Scientist: The target is an RNA-binding protein from Hyphomicrobiales: MANSRSCIVSRREMEKEALLRFVAGPDNRIYPDLKETLPGRGVWVEARRACVEQAVAKNLFARSLKAQVTAEEDLADTVGRLLADRAIQALALARKAGLVVTGFVKVDGTIRSNQASLLFHGSDAAQDGRRKLAQAITFVRKMGGDEVAVFDCWTSAEMGTALGLDAATHAAAMEGGATSALRRAVERWLAYEGKPAGNGPENGHAATAGKGGSGDLN

The starting nanobody, numbered sequentially along its chain, is: DVQLVESGGGLVQPGGSLRLSCAASGDTSGLFGMGWYRQAPGKQRELVATIIHNGIIFYADSVKGRFTISRDNAKNTVYLQMNSLRPEDTAVYYCNAAQPSESGRFEDYWGQGTLVTVSS

A model of the two together, with the target as the first chain:
Amino acid sequence: MANSRSCIVSRREMEKEALLRFVAGPDNRIYPDLKETLPGRGVWVEARRACVEQAVAKNLFARSLKAQVTAEEDLADTVGRLLADRAIQALALARKAGLVVTGFVKVDGTIRSNQASLLFHGSDAAQDGRRKLAQAITFVRKMGGDEVAVFDCWTSAEMGTALGLDAATHAAAMEGGATSALRRAVERWLAYEGKPAGNGPENGHAATAGKGGSGDLN
Amino acid sequence: DVQLVESGGGLVQPGGSLRLSCAASGDTSGLFGMGWYRQAPGKQRELVATIIHNGIIFYADSVKGRFTISRDNAKNTVYLQMNSLRPEDTAVYYCNAAQPSESGRFEDYWGQGTLVTVSS
Repeated sequence: MANSRSCIVSRREMEKEALLRFVAGPDNRIYPDLKETLPGRGVWVEARRACVEQAVAKNLFARSLKAQVTAEEDLADTVGRLLADRAIQALALARKAGLVVTGFVKVDGTIRSNQASLLFHGSDAAQDGRRKLAQAITFVRKMGGDEVAVFDCWTSAEMGTALGLDAATHAAAMEGGATSALRRAVERWLAYEGKPAGNGPENGHAATAGKGGSGDLN
Repeated sequence: DVQLVESGGGLVQPGGSLRLSCAASGDTSGLFGMGWYRQAPGKQRELVATIIHNGIIFYADSVKGRFTISRDNAKNTVYLQMNSLRPEDTAVYYCNAAQPSESGRFEDYWGQGTLVTVSS
């Protein structure tokens, strides 16, 4: 199938969305190619830090390419930075599209009006604020509202910088194309780093909430 | 079919700075990336820094933290800002670009070189 490739580490066939492409450059160095725009023969590695580290440690790029190529020892760190940068950039783009609100009152109201698709807490946010916004999500869900995916992957300062503020302790993103791209970028980054996607399920598995629980009431 | 023209070399004191420029012209579509190599007398040419089409940058360990590569896509020009220069940075600096050819091999293009001398 055109959208499946084999991981050089696990040897498992996977969808390209679960994989990272790497190419050898003219300098015989291995470069990550997250957007699949670099020319040349690519090899694929499962999109997990540990898999990239294994590929480097076991010299699997050279073996798979059958070529004298060098992967930097910090290649996995480079990939992590690239994914993190894309995720924070996607937040800024969603803000630019008018889909992001900040501040506890606005975030709470956006959730309670069933307009939020994503909720971000600063990683340094106090537990009280997190608990109150979780209550808002529970309220909306009980009233038949949509699921809200929850993340805490940025500090208040990092989130603030991306949003043009000194800090942002909480942010909510409303449904839209830029928010969908933001969710994909965050989930890909967190999966790479081996971090849970908050207490919620992963992207596709957030939809398992559509099982309506046991159907019990009430 | 790619021409590269370097500029910005010269004589500078230790601790000083220089900025090299490399303008690319011709058939520049499809370049994998652009970068800088250097060759000191009696030594092999070595990679200094590269900036890949997708924005990834590599620096040799010997220049990391002191040199900064950047690119102006509108002008097809890359720059090398060299700070905290040392006598061992003395070399001819060459701009390089590479483009895939048939069968996945790369064709390298080189500028004429610009001399950087770091000396008291």

Colleague: The structures and binding effects are all computed, and none has been tested experimentally.

Scientist: The binder's D108, in CDR3, only grazes target P26. Is the D108H variant predicted to bind more strongly?

Colleague: Yes, it appears to, and it becomes the current lead. H108 rests against target P26, probably because a ring offers proline a better surface than a carboxylate does.

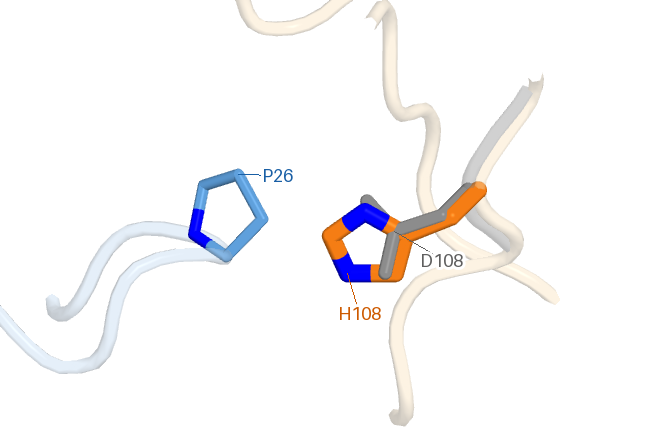
D108H beside target P26, with the old side chain gray, the new one orange and target residues blue. Only one of the repeated predictions is pictured each time, with dashes for its possible hydrogen bonds; the discussion ignores those that don't recur across predictions.

Scientist: In CDR1, F32 touches target V23, G25, P26, Y31, L38 and P39. In CDR2, N54 hydrogen-bonds to target P32's backbone, and F58 meets target R29 and E72. How would you describe the impact of F32L, N54S and F58S together?

Colleague: Negligible, the predictions suggest, so the current lead stays. L32 keeps only target P26, L38 and P39, and S54 loses the backbone bond. New hydrogen bonds may compensate: S58 to target Y31, binder T50 to target D27, and binder Y59's backbone to target R29.

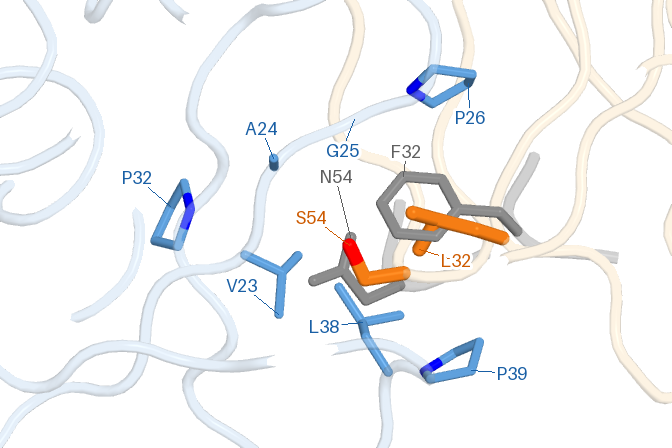
F32L and N54S near target V23 to P26, P32, L38 and P39.

Scientist: I56, in CDR2, lies against target Y31, P32 and L82. How does I56D stack up against the current lead?

Colleague: Far behind it in predicted binding. No reliable bound arrangement emerges, so its contacts are unknown. Putting a charge against that hydrophobic patch is probably costly.

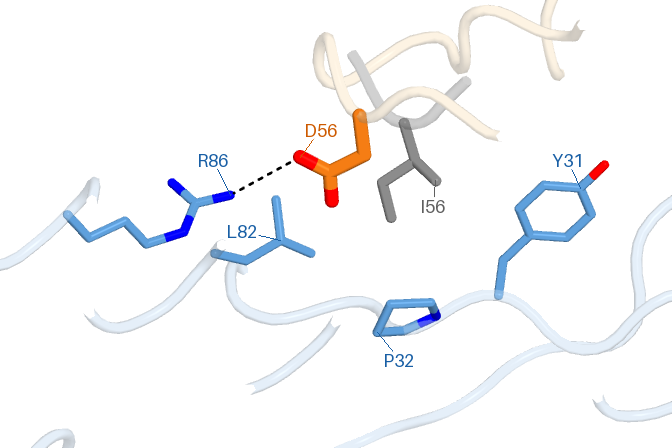
I56D with target Y31, P32, L82 and R86.

Scientist: Binder F58 touches target R29 and E72, while CDR3's A98 and F106 both meet target P26. Would a variant with F58Q, A98F and F106Q be preferred?

Colleague: No, the current lead is predicted to bind better. Q58 hydrogen-bonds to target R29 and F98 covers target G25 and P26, but Q106 has no lasting contact. Losing that ring may outweigh the gains, though the replacements can't be judged separately.

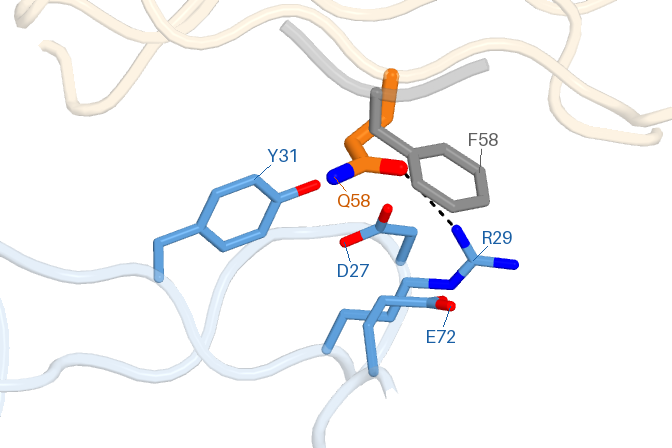
F58Q with target D27, R29, Y31 and E72.

Scientist: I52, in CDR2, contacts target Y31 and L38. Is I52V predicted to strengthen binding?

Colleague: Yes, and it joins D108H in the current lead. V52 touches the same residues, so the contacts don't explain the gain. The shorter side chain may simply fit more comfortably.

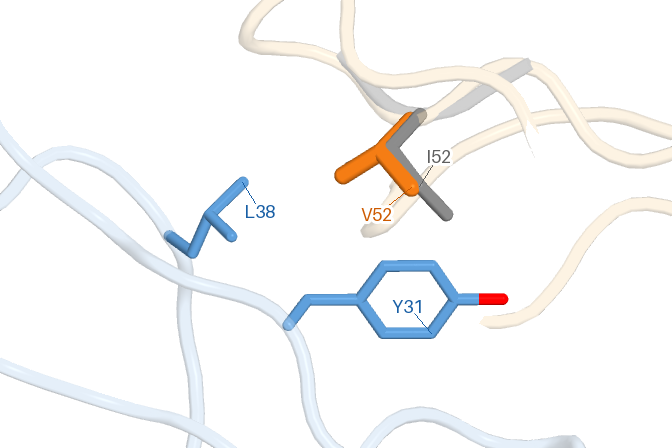
I52V with target Y31 and L38.

Scientist: Back to binder I56, against target Y31, P32 and L82. What impact does I56F have?

Colleague: A negative one on predicted binding. F56 keeps those partners and adds target T78, and binder H53 gains a hydrogen bond to target T37's backbone. However, binder N54 loses its backbone bond, and binder D61 comes near the similarly charged target E72. The larger ring may shift how the nanobody sits.

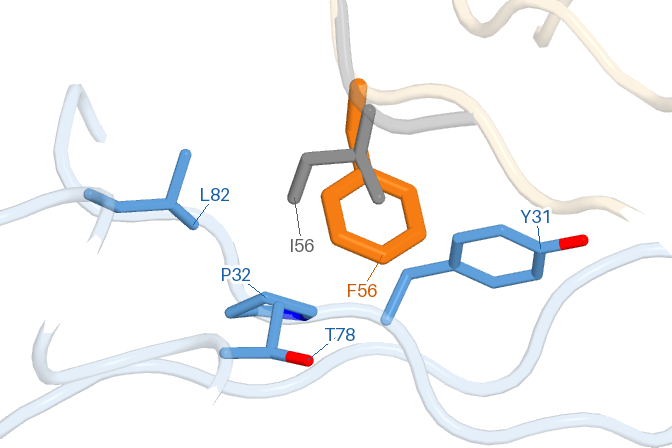
I56F with target Y31, P32, T78 and L82.

Scientist: Binder F106 lies over target G25 and P26. How does F106L compare with the current lead?

Colleague: It falls far behind in the predictions. L106 still touches both, and binder H108 even gains a hydrogen bond to target P26's backbone. I infer that a flat ring covers this glycine-proline stretch better than a branched chain does.

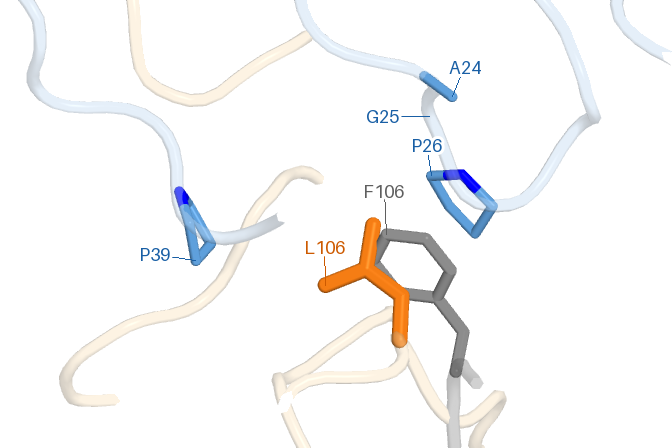
F106L with target A24, G25, P26 and P39.

Scientist: Binder N54 bonds to target P32's backbone and touches target L38. Would N54T be preferred?

Colleague: No, neither is expected to bind better, so N54 stays. T54 loses the hydrogen bond but still meets target L38, as binder H53 now does too, perhaps offsetting the loss.

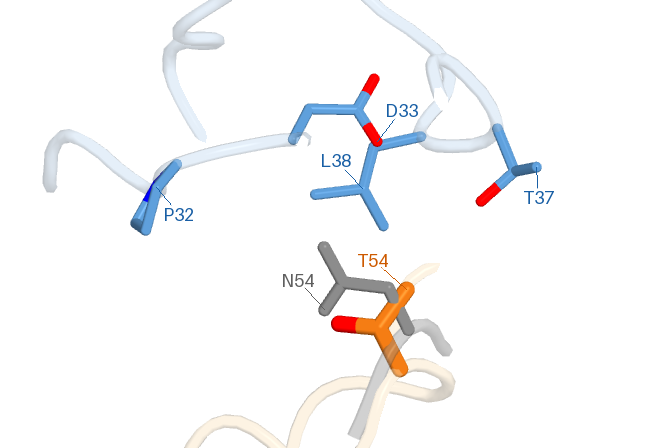
N54T with target P32, D33, T37 and L38.

Scientist: L31, in CDR1, makes no consistent contact with the target. Is L31I predicted to bind more strongly?

Colleague: No, it appears to bind more weakly. I31 also stays off the target, while binder L47 loses contact with target D27. Branching next to the backbone might disturb the loop, but that is speculative.

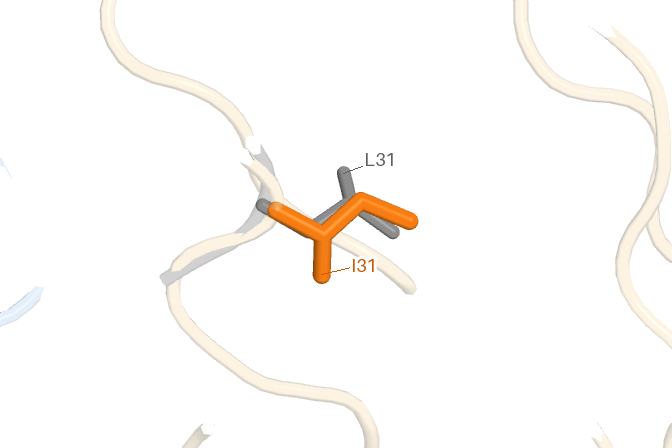
L31I, with no target residue near enough to draw.

Scientist: Returning to binder F106, over target G25 and P26, how would you describe the impact of F106I?

Colleague: Strongly negative, as modeled. I106 holds target P26 but loses G25. Taken with the leucine variant, this suggests that being hydrophobic isn't enough here, and that shape matters.

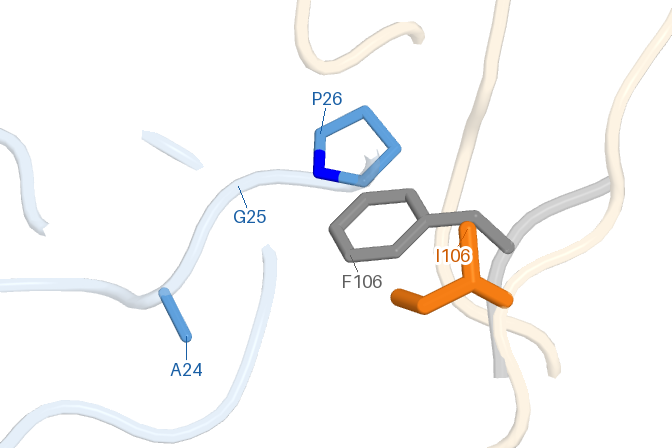
F106I with target A24, G25 and P26.

Scientist: And L31F, at that binder position with no regular target partner? How does it stack up?

Colleague: Roughly level with the current lead in predicted binding, so it isn't kept. F31 finds no stable partner either, so the extra surface presumably goes unused.

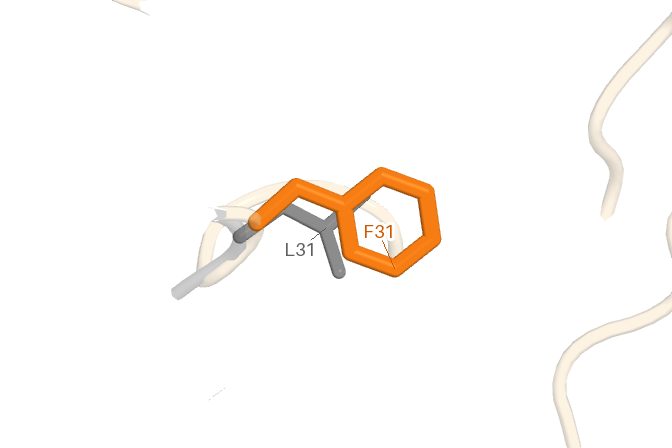
L31F, with no target residue within drawing range.

Scientist: T50, in CDR2, just brushes target D27 and Y31. Would T50Y be preferred for engaging the target?

Colleague: No, the current lead is predicted to bind far better. Y50 reaches target P26, but binder F58 loses target E72. Tyrosine may be too bulky here to let its neighbors settle.

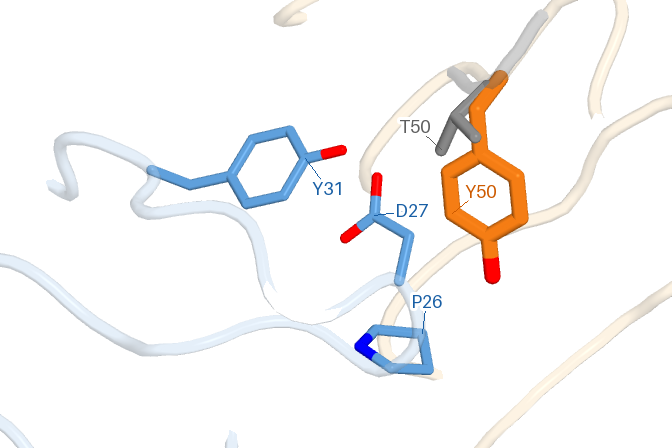
T50Y with target P26, D27 and Y31.

Scientist: Binder N54 bonds to target P32, binder I56 meets target Y31, P32 and L82, and binder F106 covers target G25 and P26. Is combining N54D, I56Y and F106Y predicted to strengthen binding?

Colleague: No, it appears to weaken it. Y56 adds target T78, and Y106 hydrogen-bonds to target A24's backbone. But D54 loses its backbone bond and sits near target D33. Repulsion between those carboxylates is a plausible cause, though this variant doesn't isolate it.

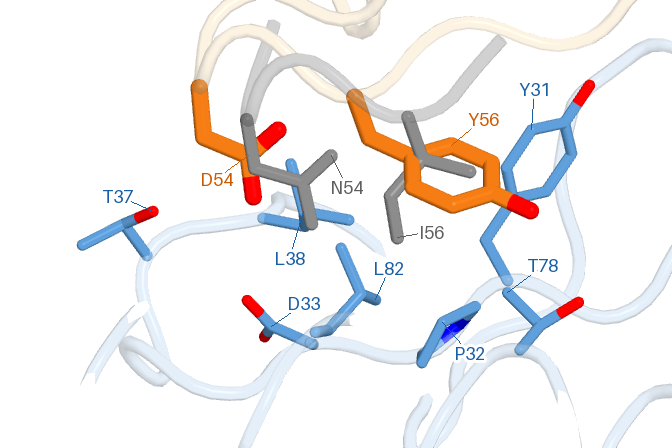
I56Y and N54D near target Y31, P32, D33, L38, T78 and L82.

Scientist: Binder F58 touches target R29 and E72. In CDR3, A98 meets target P26 and P100 meets target P39. What is the impact of F58Y, A98K and P100E?

Colleague: Strongly negative in the predictions, with no dependable bound structure to inspect. Placing charges against the target's prolines could be responsible, as could losing the rigidity that proline gives CDR3.

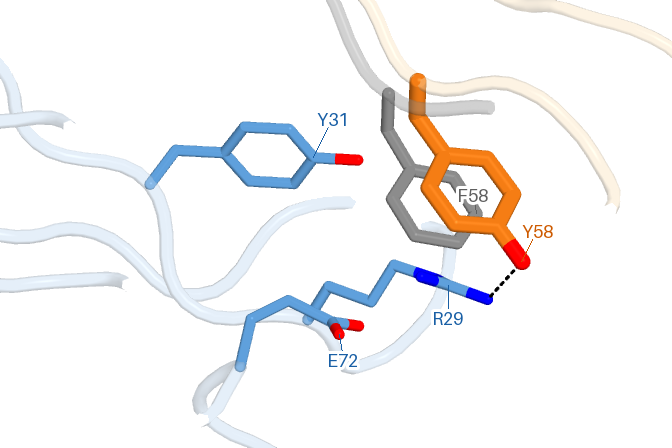
F58Y with target R29, Y31 and E72.

Scientist: G33, in CDR1, has no lasting target contact. Binder I56 touches target Y31, P32 and L82, and binder F58 touches target R29 and E72. How does a variant with G33M, I56F and F58H stack up?

Colleague: Far ahead in predicted binding, and it becomes the current lead. M33 reaches target P26 and Y31, F56 meets target Y31, P32 and T78, and H58 lies against target R29 and Y31. Binder P100 also picks up target G40. Together the replacements may enclose target Y31 more snugly. Since I56F alone is unfavorable, its partners probably matter, but neither can take sole credit.

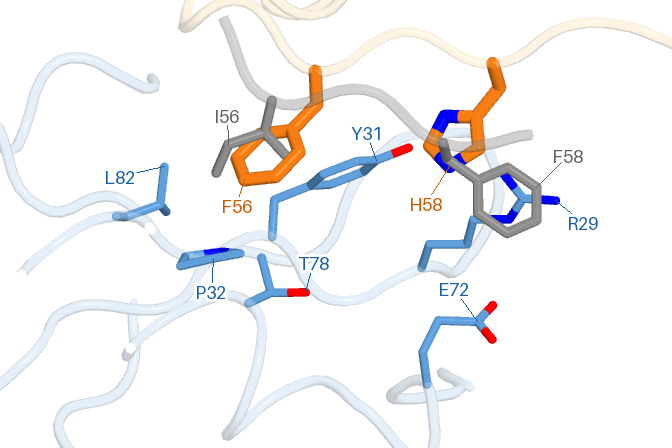
I56F and F58H with target R29, Y31, P32, E72, T78 and L82.

Scientist: Now binder M33 touches target P26 and Y31, CDR2's H53 touches target T37, and binder P100 touches target P39 and G40. Would a variant with M33A, H53Y and P100L be preferred?

Colleague: No, the current lead is expected to bind better. A33 loses its hold on the target, Y53 only skims target L38, and L100 keeps just target P39. Binder F106 also loses a contact with target A24. Thinner packing is the likely reason, though each replacement's share is unknown.

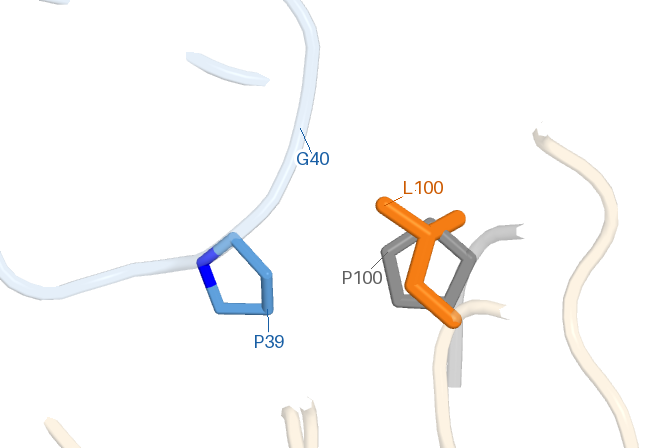
P100L with target P39 and G40.

Scientist: Which design comes out best overall?

Colleague: The one carrying G33M, I52V, I56F, F58H and D108H. Its interface is confidently modeled, and it is predicted to bind far better than the starting nanobody: DVQLVESGGGLVQPGGSLRLSCAASGDTSGLFMMGWYRQAPGKQRELVATIVHNGFIHYADSVKGRFTISRDNAKNTVYLQMNSLRPEDTAVYYCNAAQPSESGRFEHYWGQGTLVTVSS

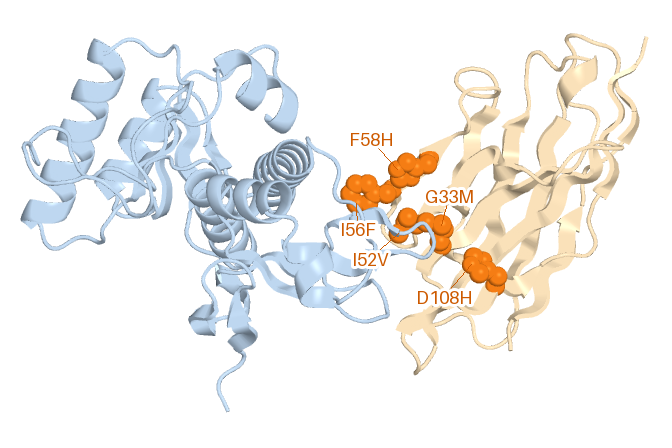
The final complex, with the target pale blue, the binder pale orange and side chains that differ from the start as orange spheres.

Scientist: So what does this target want from a binder?

Colleague: The predictions favor close, largely uncharged packing around target P26, Y31, L38 and P39. Binder F32 spans that surface, and binder 106 appears to need an aromatic ring over target A24 to P26. Histidine is preferred to aspartate at binder 108, while binder A98 and P100 supply compact contacts with the target's prolines.

Around target Y31, they favor valine at binder 52 and the binder's M33, F56 and H58 as a set. Binder N54 supplies a hydrogen bond to target P32's backbone, although threonine, also neutral, does about as well.

They disfavor aspartate at binder 56, leucine or isoleucine at 106, tyrosine at 50 and isoleucine at 31. Charges at binder 54, 98 and 100 also look risky, though that evidence comes only from combined replacements. Extra contacts alone don't ensure better predicted binding, and a side chain's fit with its neighbors seems to matter as much.